The site on the ATP synthase epsilon chain from Verrucomicrobiota posed the problem of covering a chemically mixed stretch of β-sheet. Exposed phenylalanine, leucine and valine side chains lay among polar and charged groups, and a binder had to bury the former without leaving the latter short of water or partners.

The target sequence: MSLQLEIVTPHGKVYDETVESVVMPTTSGEVGIMTGHIPLLTEIQPGDIAVTKEGGVDHLAVSKGFAQCIGDKVSILAENAISEDDIDVNEVEAAMLRAQSALKNAKEMSEEEINMLETTVQYASIQQLLKKKK

The starting minibinder, 87 residues long: GRYRLRPGDTVRVRLRLRRPDGSESTFSEVMRAEDEDSDVDAVLEAIARMARDLNPEQAPDLFDRPRGRVVLTNEEGDELEIEWEIR

Structure prediction before any mutation:
Amino acid sequence: MSLQLEIVTPHGKVYDETVESVVMPTTSGEVGIMTGHIPLLTEIQPGDIAVTKEGGVDHLAVSKGFAQCIGDKVSILAENAISEDDIDVNEVEAAMLRAQSALKNAKEMSEEEINMLETTVQYASIQQLLKKKK
Amino acid sequence: GRYRLRPGDTVRVRLRLRRPDGSESTFSEVMRAEDEDSDVDAVLEAIARMARDLNPEQAPDLFDRPRGRVVLTNEEGDELEIEWEIR
């Protein structure tokens, strides 16, 4: 028995495969989905999505989003998501340093600008942690 | 039918999920359509699918006009608001 997993961002579809299970970070903690799971609609929190499929486990870094599980289909809509294999650690470090440097001038920024930069730092941190685990 | 995107169109979407306990979550993005960009279409299709699966009997028209707002609820009392604006 298997699930269809789709992960979509404004920058493209990042994942679209048949999988055995998915573990995702939600507002209620980590949730594991396998075939037969009850219907679910929940917020995704920034973190690691672990996807078990024939052949191994894939990891993705995600920022906030929504997930829906109905039937044997899981759909994830995220503001940002990237497969571990696609992470460029040098680009991530550069993006994090730019965002952290910009935050030093927070007095001149709106609350929305500050939140965007903090989200950028958080997402970059998740990507670094994902690459560091290996 | 769906409103046809043209190159250069700006698409704004906002999803707001409110639960019975009062907690609230949002997804908000601004995207630009390029040469019938499949990335923007994929997002809109995913949102439409989530909406239909949440409440199949309501079957709301989404993205069929340049600006709109719909609110859906499920049996659990979750409320999903979807707003969009194209250009």

All structures and binding outcomes described here were computed rather than measured.

The binder met this surface with two strands and a helix. Its strands lay over target Leu41, Phe66 and Leu77, while its helix ran from the target's Pro10 loop across to Ile70. Each design was made from the best one so far, called the reference, and compared with it.

Ser25His gave no real departure from the reference in predicted affinity. On the binder's second strand, serine had rested against target Glu43 and Phe66 and hydrogen-bonded to the glutamate. Histidine kept the packing but lost the bond, while binder Arg19 gained a salt bridge to Glu43. These changes may have cancelled, and the edit was not kept.

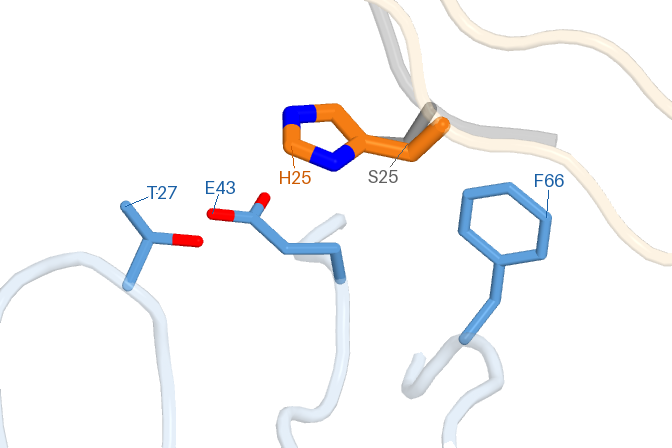
Ser25His beside target Glu43 and Phe66, with the old side chain in gray, the new one in orange and target residues in blue. These views use one predicted model apiece and draw its polar contacts as dashes; some don't hold up in repeat predictions, and the text doesn't count them.

After Met50Phe, the binder was predicted to hold the target about as tightly as the reference did. This helix methionine had touched target Phe66, Gln68 and Ser75, and the ring also reached Leu41, Ala67 and Leu77. However, binder Ile47 lost target Leu77 and binder Asp53 lost target Ile70, so the ring seemed to gain contact at its neighbours' expense. Methionine stayed.

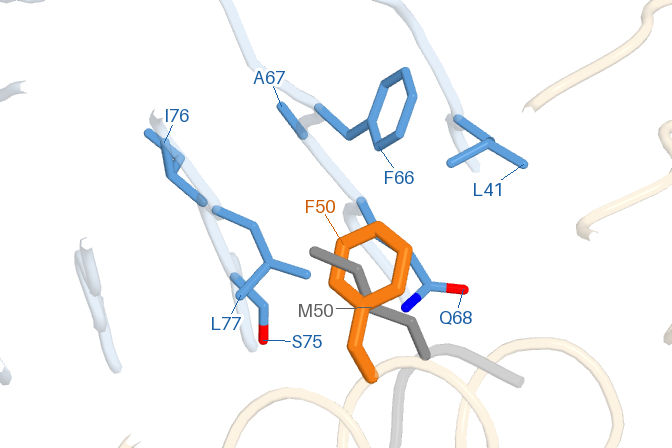
Met50Phe among target Leu41, Phe66, Gln68 and Leu77.

Given Leu15Val + Met31Ile + Asp39Tyr, the design was expected to fall short of the reference in binding. The original residues had met target Phe66, Pro10 and the His11–Gly12 pair, respectively. The variant could not be placed reliably on the target, and the loss could not be assigned to any one edit.

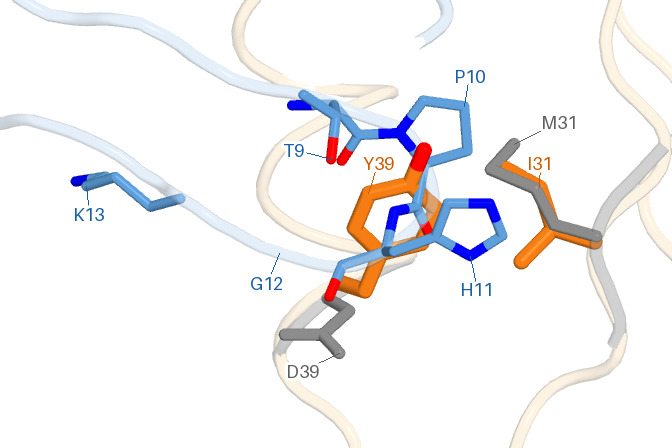
Asp39Tyr and Met31Ile near target Pro10, His11 and Gly12, with the variant laid onto the reference pose.

Met50Ser hurt predicted binding. No dependable pose emerged, but serine was probably too short and polar to fill the space that methionine had occupied against target Phe66, Gln68 and Ser75.

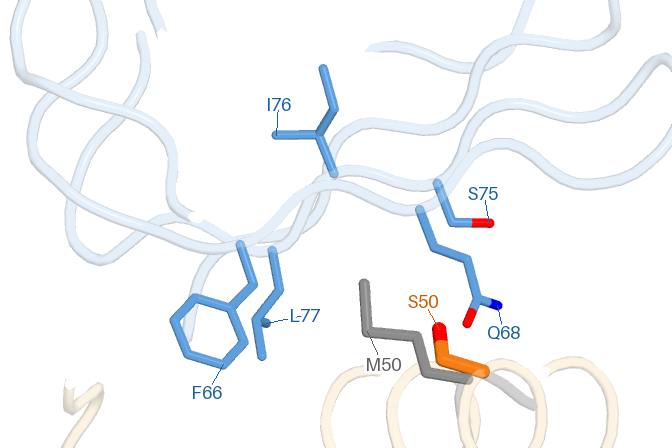
Met50Ser with target Phe66, Gln68 and Ser75.

Phe27Met left modelled binding essentially unchanged. From the second strand, methionine covered target Leu77, Ala78 and Glu79 as the ring had, and also touched Phe66. A flexible hydrophobic chain could apparently stand in for the aromatic one, but with no advantage, so phenylalanine remained.

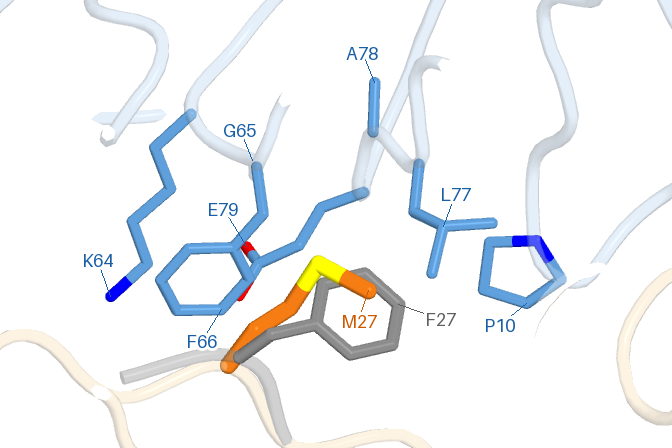
Phe27Met against target Phe66, Leu77, Ala78 and Glu79.

Phe27Ser + Ser28Asp + Asp53Phe made the design a worse binder in the prediction. Its placement was uncertain, leaving only the old contacts as a guide. Serine removed the ring from target Leu77 and Ala78, aspartate put a negative charge at a position that had grazed target Glu79, and phenylalanine added bulk by target Ile70. Any of these could have contributed.

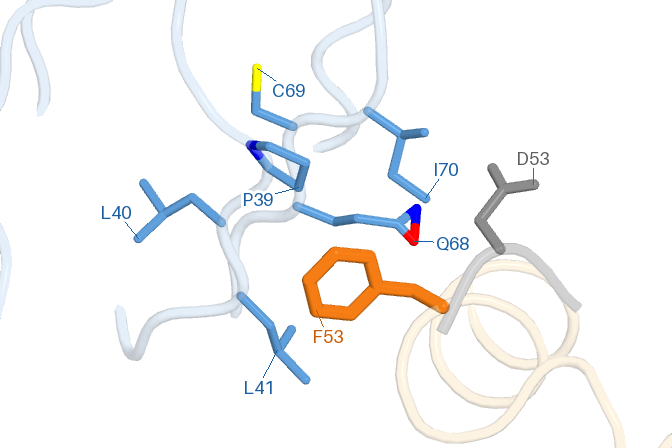
Asp53Phe near target Leu41, Gln68 and Ile70.

Met50Tyr brought a steep decline in predicted affinity. The model offered no trustworthy bound arrangement. Since phenylalanine had been tolerated in this same background, suspicion fell on the added hydroxyl, which may have lacked room or a hydrogen-bond partner near target Phe66 and Gln68.

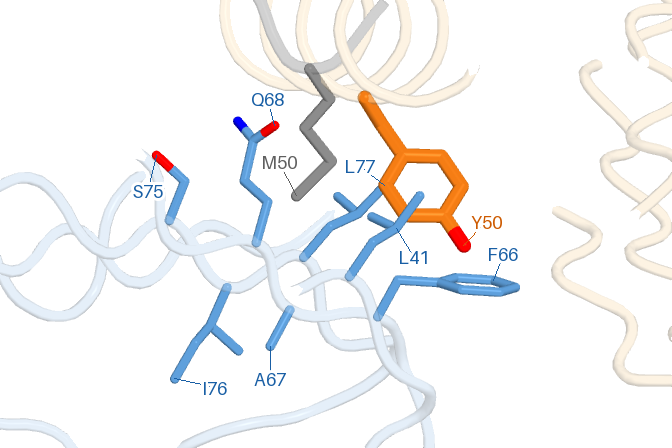
Met50Tyr among target Leu41, Phe66, Gln68 and Ser75.

After Leu15Gln, the binder was expected to hold on far more loosely than the reference. Leucine on the first strand had leaned against target Phe66, and the glutamine variant found no convincing pose. An amide is costly to bury beside a phenyl ring, and it may also have disturbed the binder's own packing.

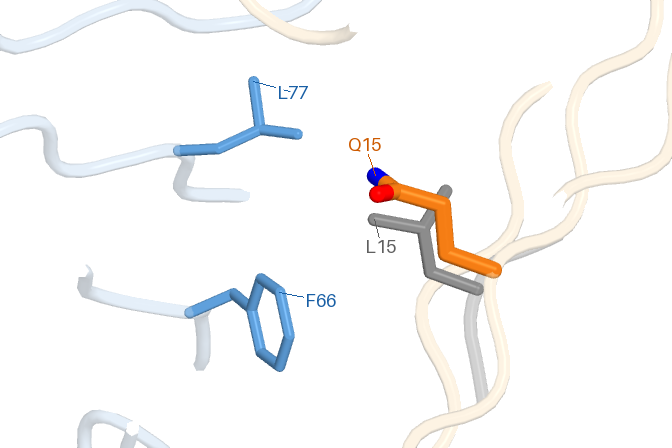
Leu15Gln beside target Phe66 and Leu77.

With Asp39Leu, predicted binding fell short of the reference. The helix aspartate had lain against target His11 and Gly12, and no reliable contacts could be read for leucine. This target loop may suit a small polar neighbour, which would also fit the earlier loss in the design containing Asp39Tyr.

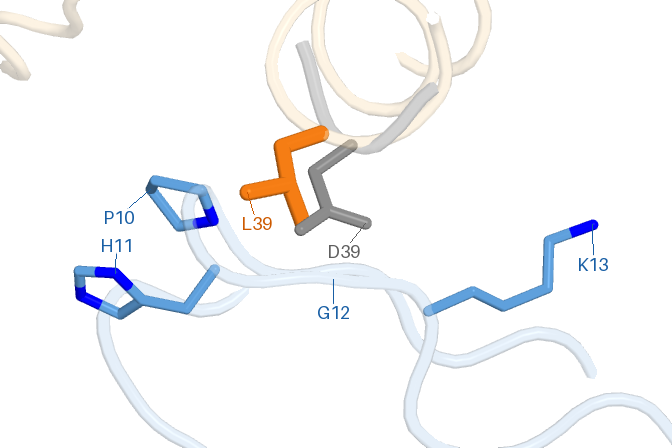
Asp39Leu by the target loop from Pro10 to Lys13.

Glu29Asn + Ile47Trp + Asp53Met hurt computed binding badly. The replaced residues had touched target Pro10, Leu77 and Ile70, respectively, and the new complex was poorly defined. Crowding by tryptophan was a plausible cause, although the three edits were not separated.

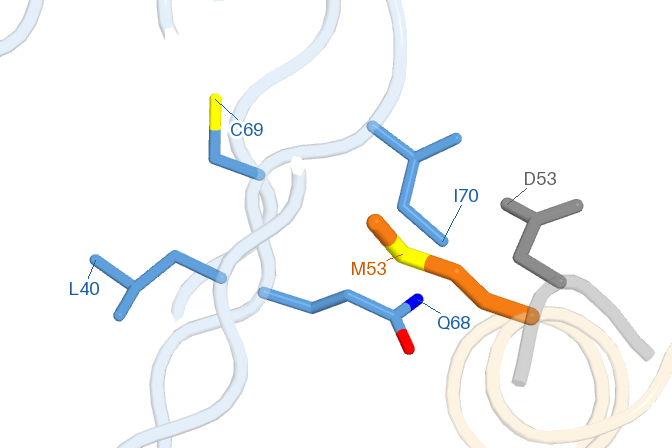
Asp53Met near target Gln68 and Ile70, with the variant superposed on the reference pose.

Ala46Gln strengthened predicted binding. Alanine on the helix had reached only target Val8. Glutamine kept that contact, extended to Ser75 and Leu77, and hydrogen-bonded to the backbone of target Ile76. It probably helped by filling spare room while finding a partner for its amide. This design became the reference.

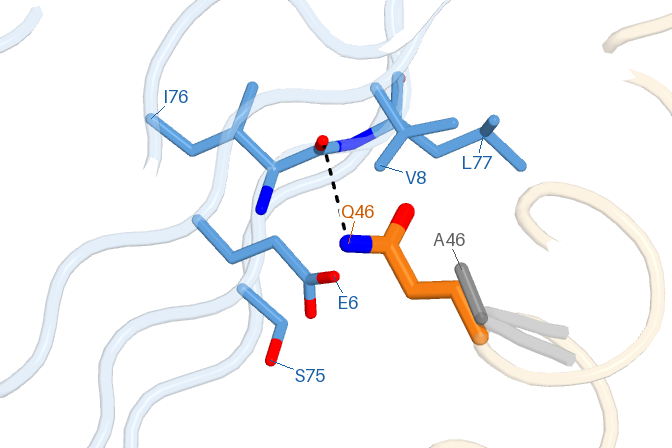
Ala46Gln with target Val8, Ser75, Ile76 and Leu77.

Leu17Phe made the design bind better in the model. On the first strand, the ring met the same target residues as leucine, Leu41 and Phe66, perhaps covering them more fully. Elsewhere, hydrogen bonds appeared from binder Asp37, Asp39 and Gln46 to target His11, Pro10 and Glu6, respectively, while the one from binder Ser25 to target Glu43 disappeared. The gain may therefore have involved a wider settling of the interface. Phe17 was carried forward with Gln46.

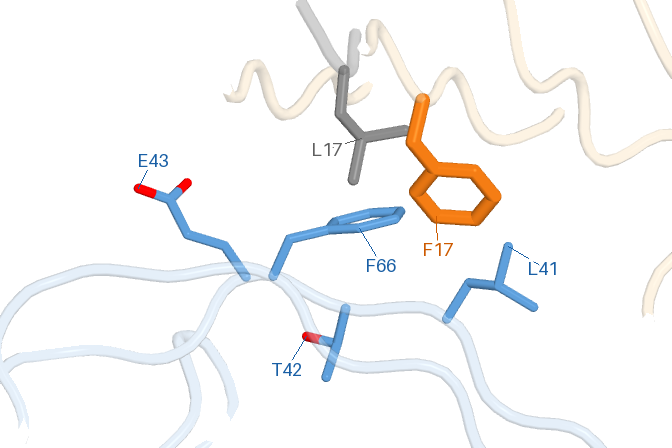
Leu17Phe against target Leu41 and Phe66.

Met50Phe, made on this new reference, caused a large drop in predicted affinity. Methionine had still touched target Phe66, Gln68 and Ser75, with a backbone hydrogen bond to Gln68, whereas the variant had no credible pose. The same edit had been neutral before binder Gln46 and Phe17 arrived, so one or both may have taken up room that the ring needed. The edit was dropped.

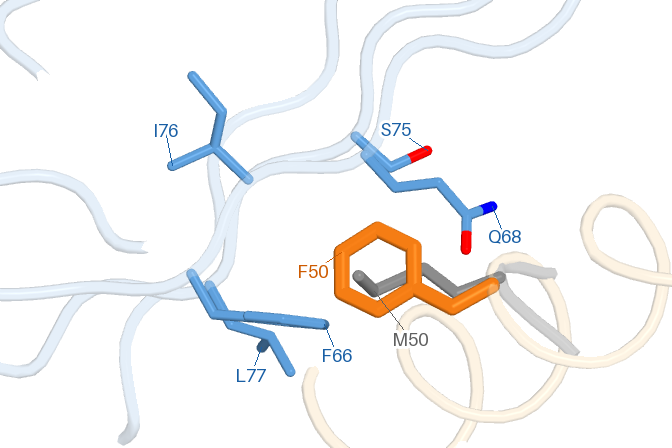
Met50Phe near target Phe66, Gln68 and Leu77, with the variant laid onto the reference pose.

After Asp53Leu, the binder was predicted to grip the target more tightly than the reference did. In the reference, this helix aspartate formed a salt bridge with target Lys73. Leucine instead nestled against target Leu41, Gln68 and Ile70, and burying that patch was plausibly worth more than the ion pair. The hydrogen bonds gained with Phe17 vanished, but binder Arg19 paired with target Glu43 and binder Thr26 bonded to target Lys64. Leu53 joined the reference.

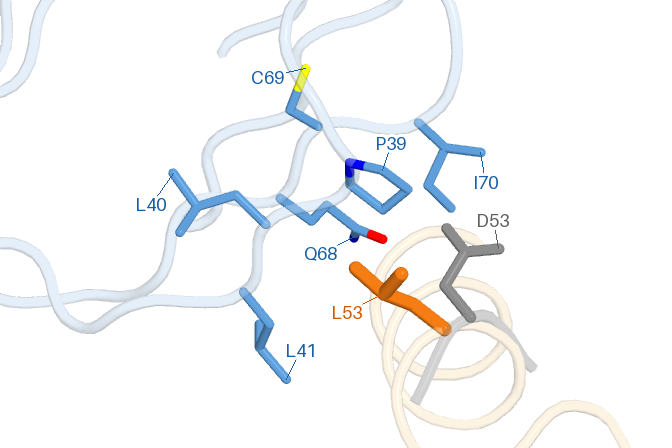
Asp53Leu with target Leu41, Gln68 and Ile70, the old binder laid onto the new pose.

Given Tyr3Arg, the design was expected to bind far less well than the reference. Neither side chain at this binder loop position made lasting contact with the target. Binder Phe17 lost touch with target Leu41, but the contacts did not explain so large an effect. Tyrosine was retained.

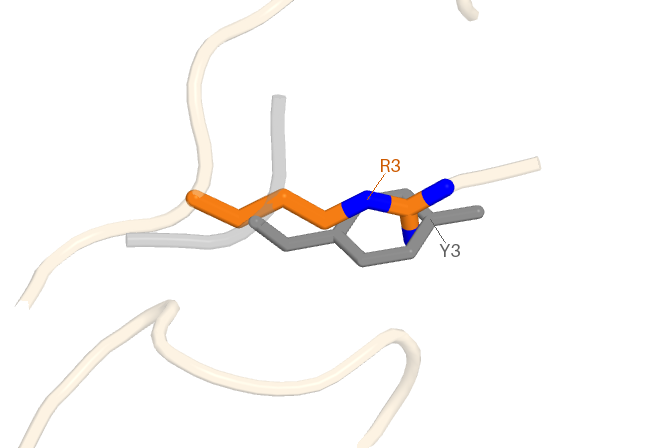
Tyr3Arg on the binder, with no target residue close enough to be drawn.

Phe17Leu + Glu29Ala + Arg67Glu helped predicted binding. Alanine on the second strand kept the contact with target Pro10 while removing a negative charge close to target Glu79. The restored leucine still touched target Glu43 and Phe66 but gave up Leu41, and binder position 67, on the third strand, had no stable target contact before or after. Binder Gln46 also gained a hydrogen bond to target Glu6. Relief of charge repulsion was an attractive explanation, but no design isolated it. All three edits were kept.

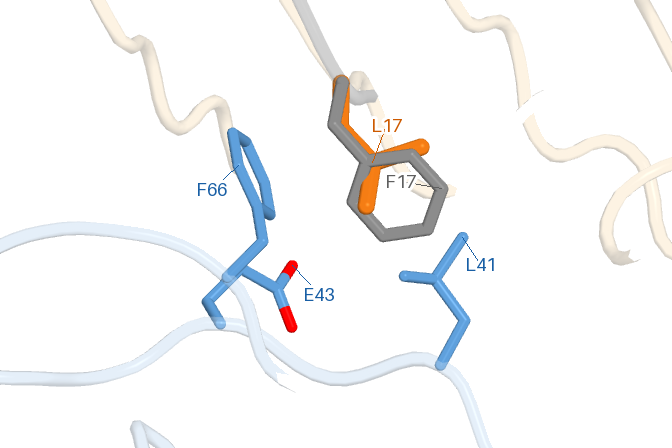
Phe17Leu beside target Leu41, Glu43 and Phe66.

That design was the best overall, with a confidently modelled interface and far better predicted binding than the start. Its net changes were Glu29Ala + Ala46Gln + Asp53Leu + Arg67Glu.

The final sequence: GRYRLRPGDTVRVRLRLRRPDGSESTFSAVMRAEDEDSDVDAVLEQIARMARLLNPEQAPDLFDRPEGRVVLTNEEGDELEIEWEIR

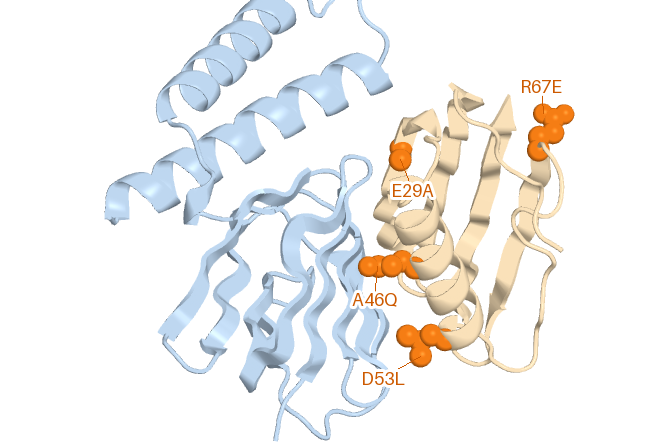
The whole final complex, with the target in pale blue, the binder in pale orange and side chains that differ from the start as orange spheres.

Taken together, the predictions favored a hydrophobic cover over target Leu41, Phe66 and Leu77. On the binder, that meant leucine at 15, leucine or phenylalanine at 17, phenylalanine or methionine at 27, and flexible methionine at 50, with leucine at 53 extending the cover to target Ile70. They favored polar side chains where partners were available, notably binder Gln46 reaching the target backbone at Ile76. Around these, the final model paired binder Arg19, Arg49 and Thr26 with target Glu43, Glu6 and Lys64, and placed uncharged Ala29 where a glutamate had faced target Glu79.

The predictions disfavored glutamine at binder position 15, serine or tyrosine at 50, and phenylalanine at 50 once nearby side chains had grown. They also favored keeping binder Asp39 by the target loop, and keeping binder Tyr3 even though it lay outside the interface.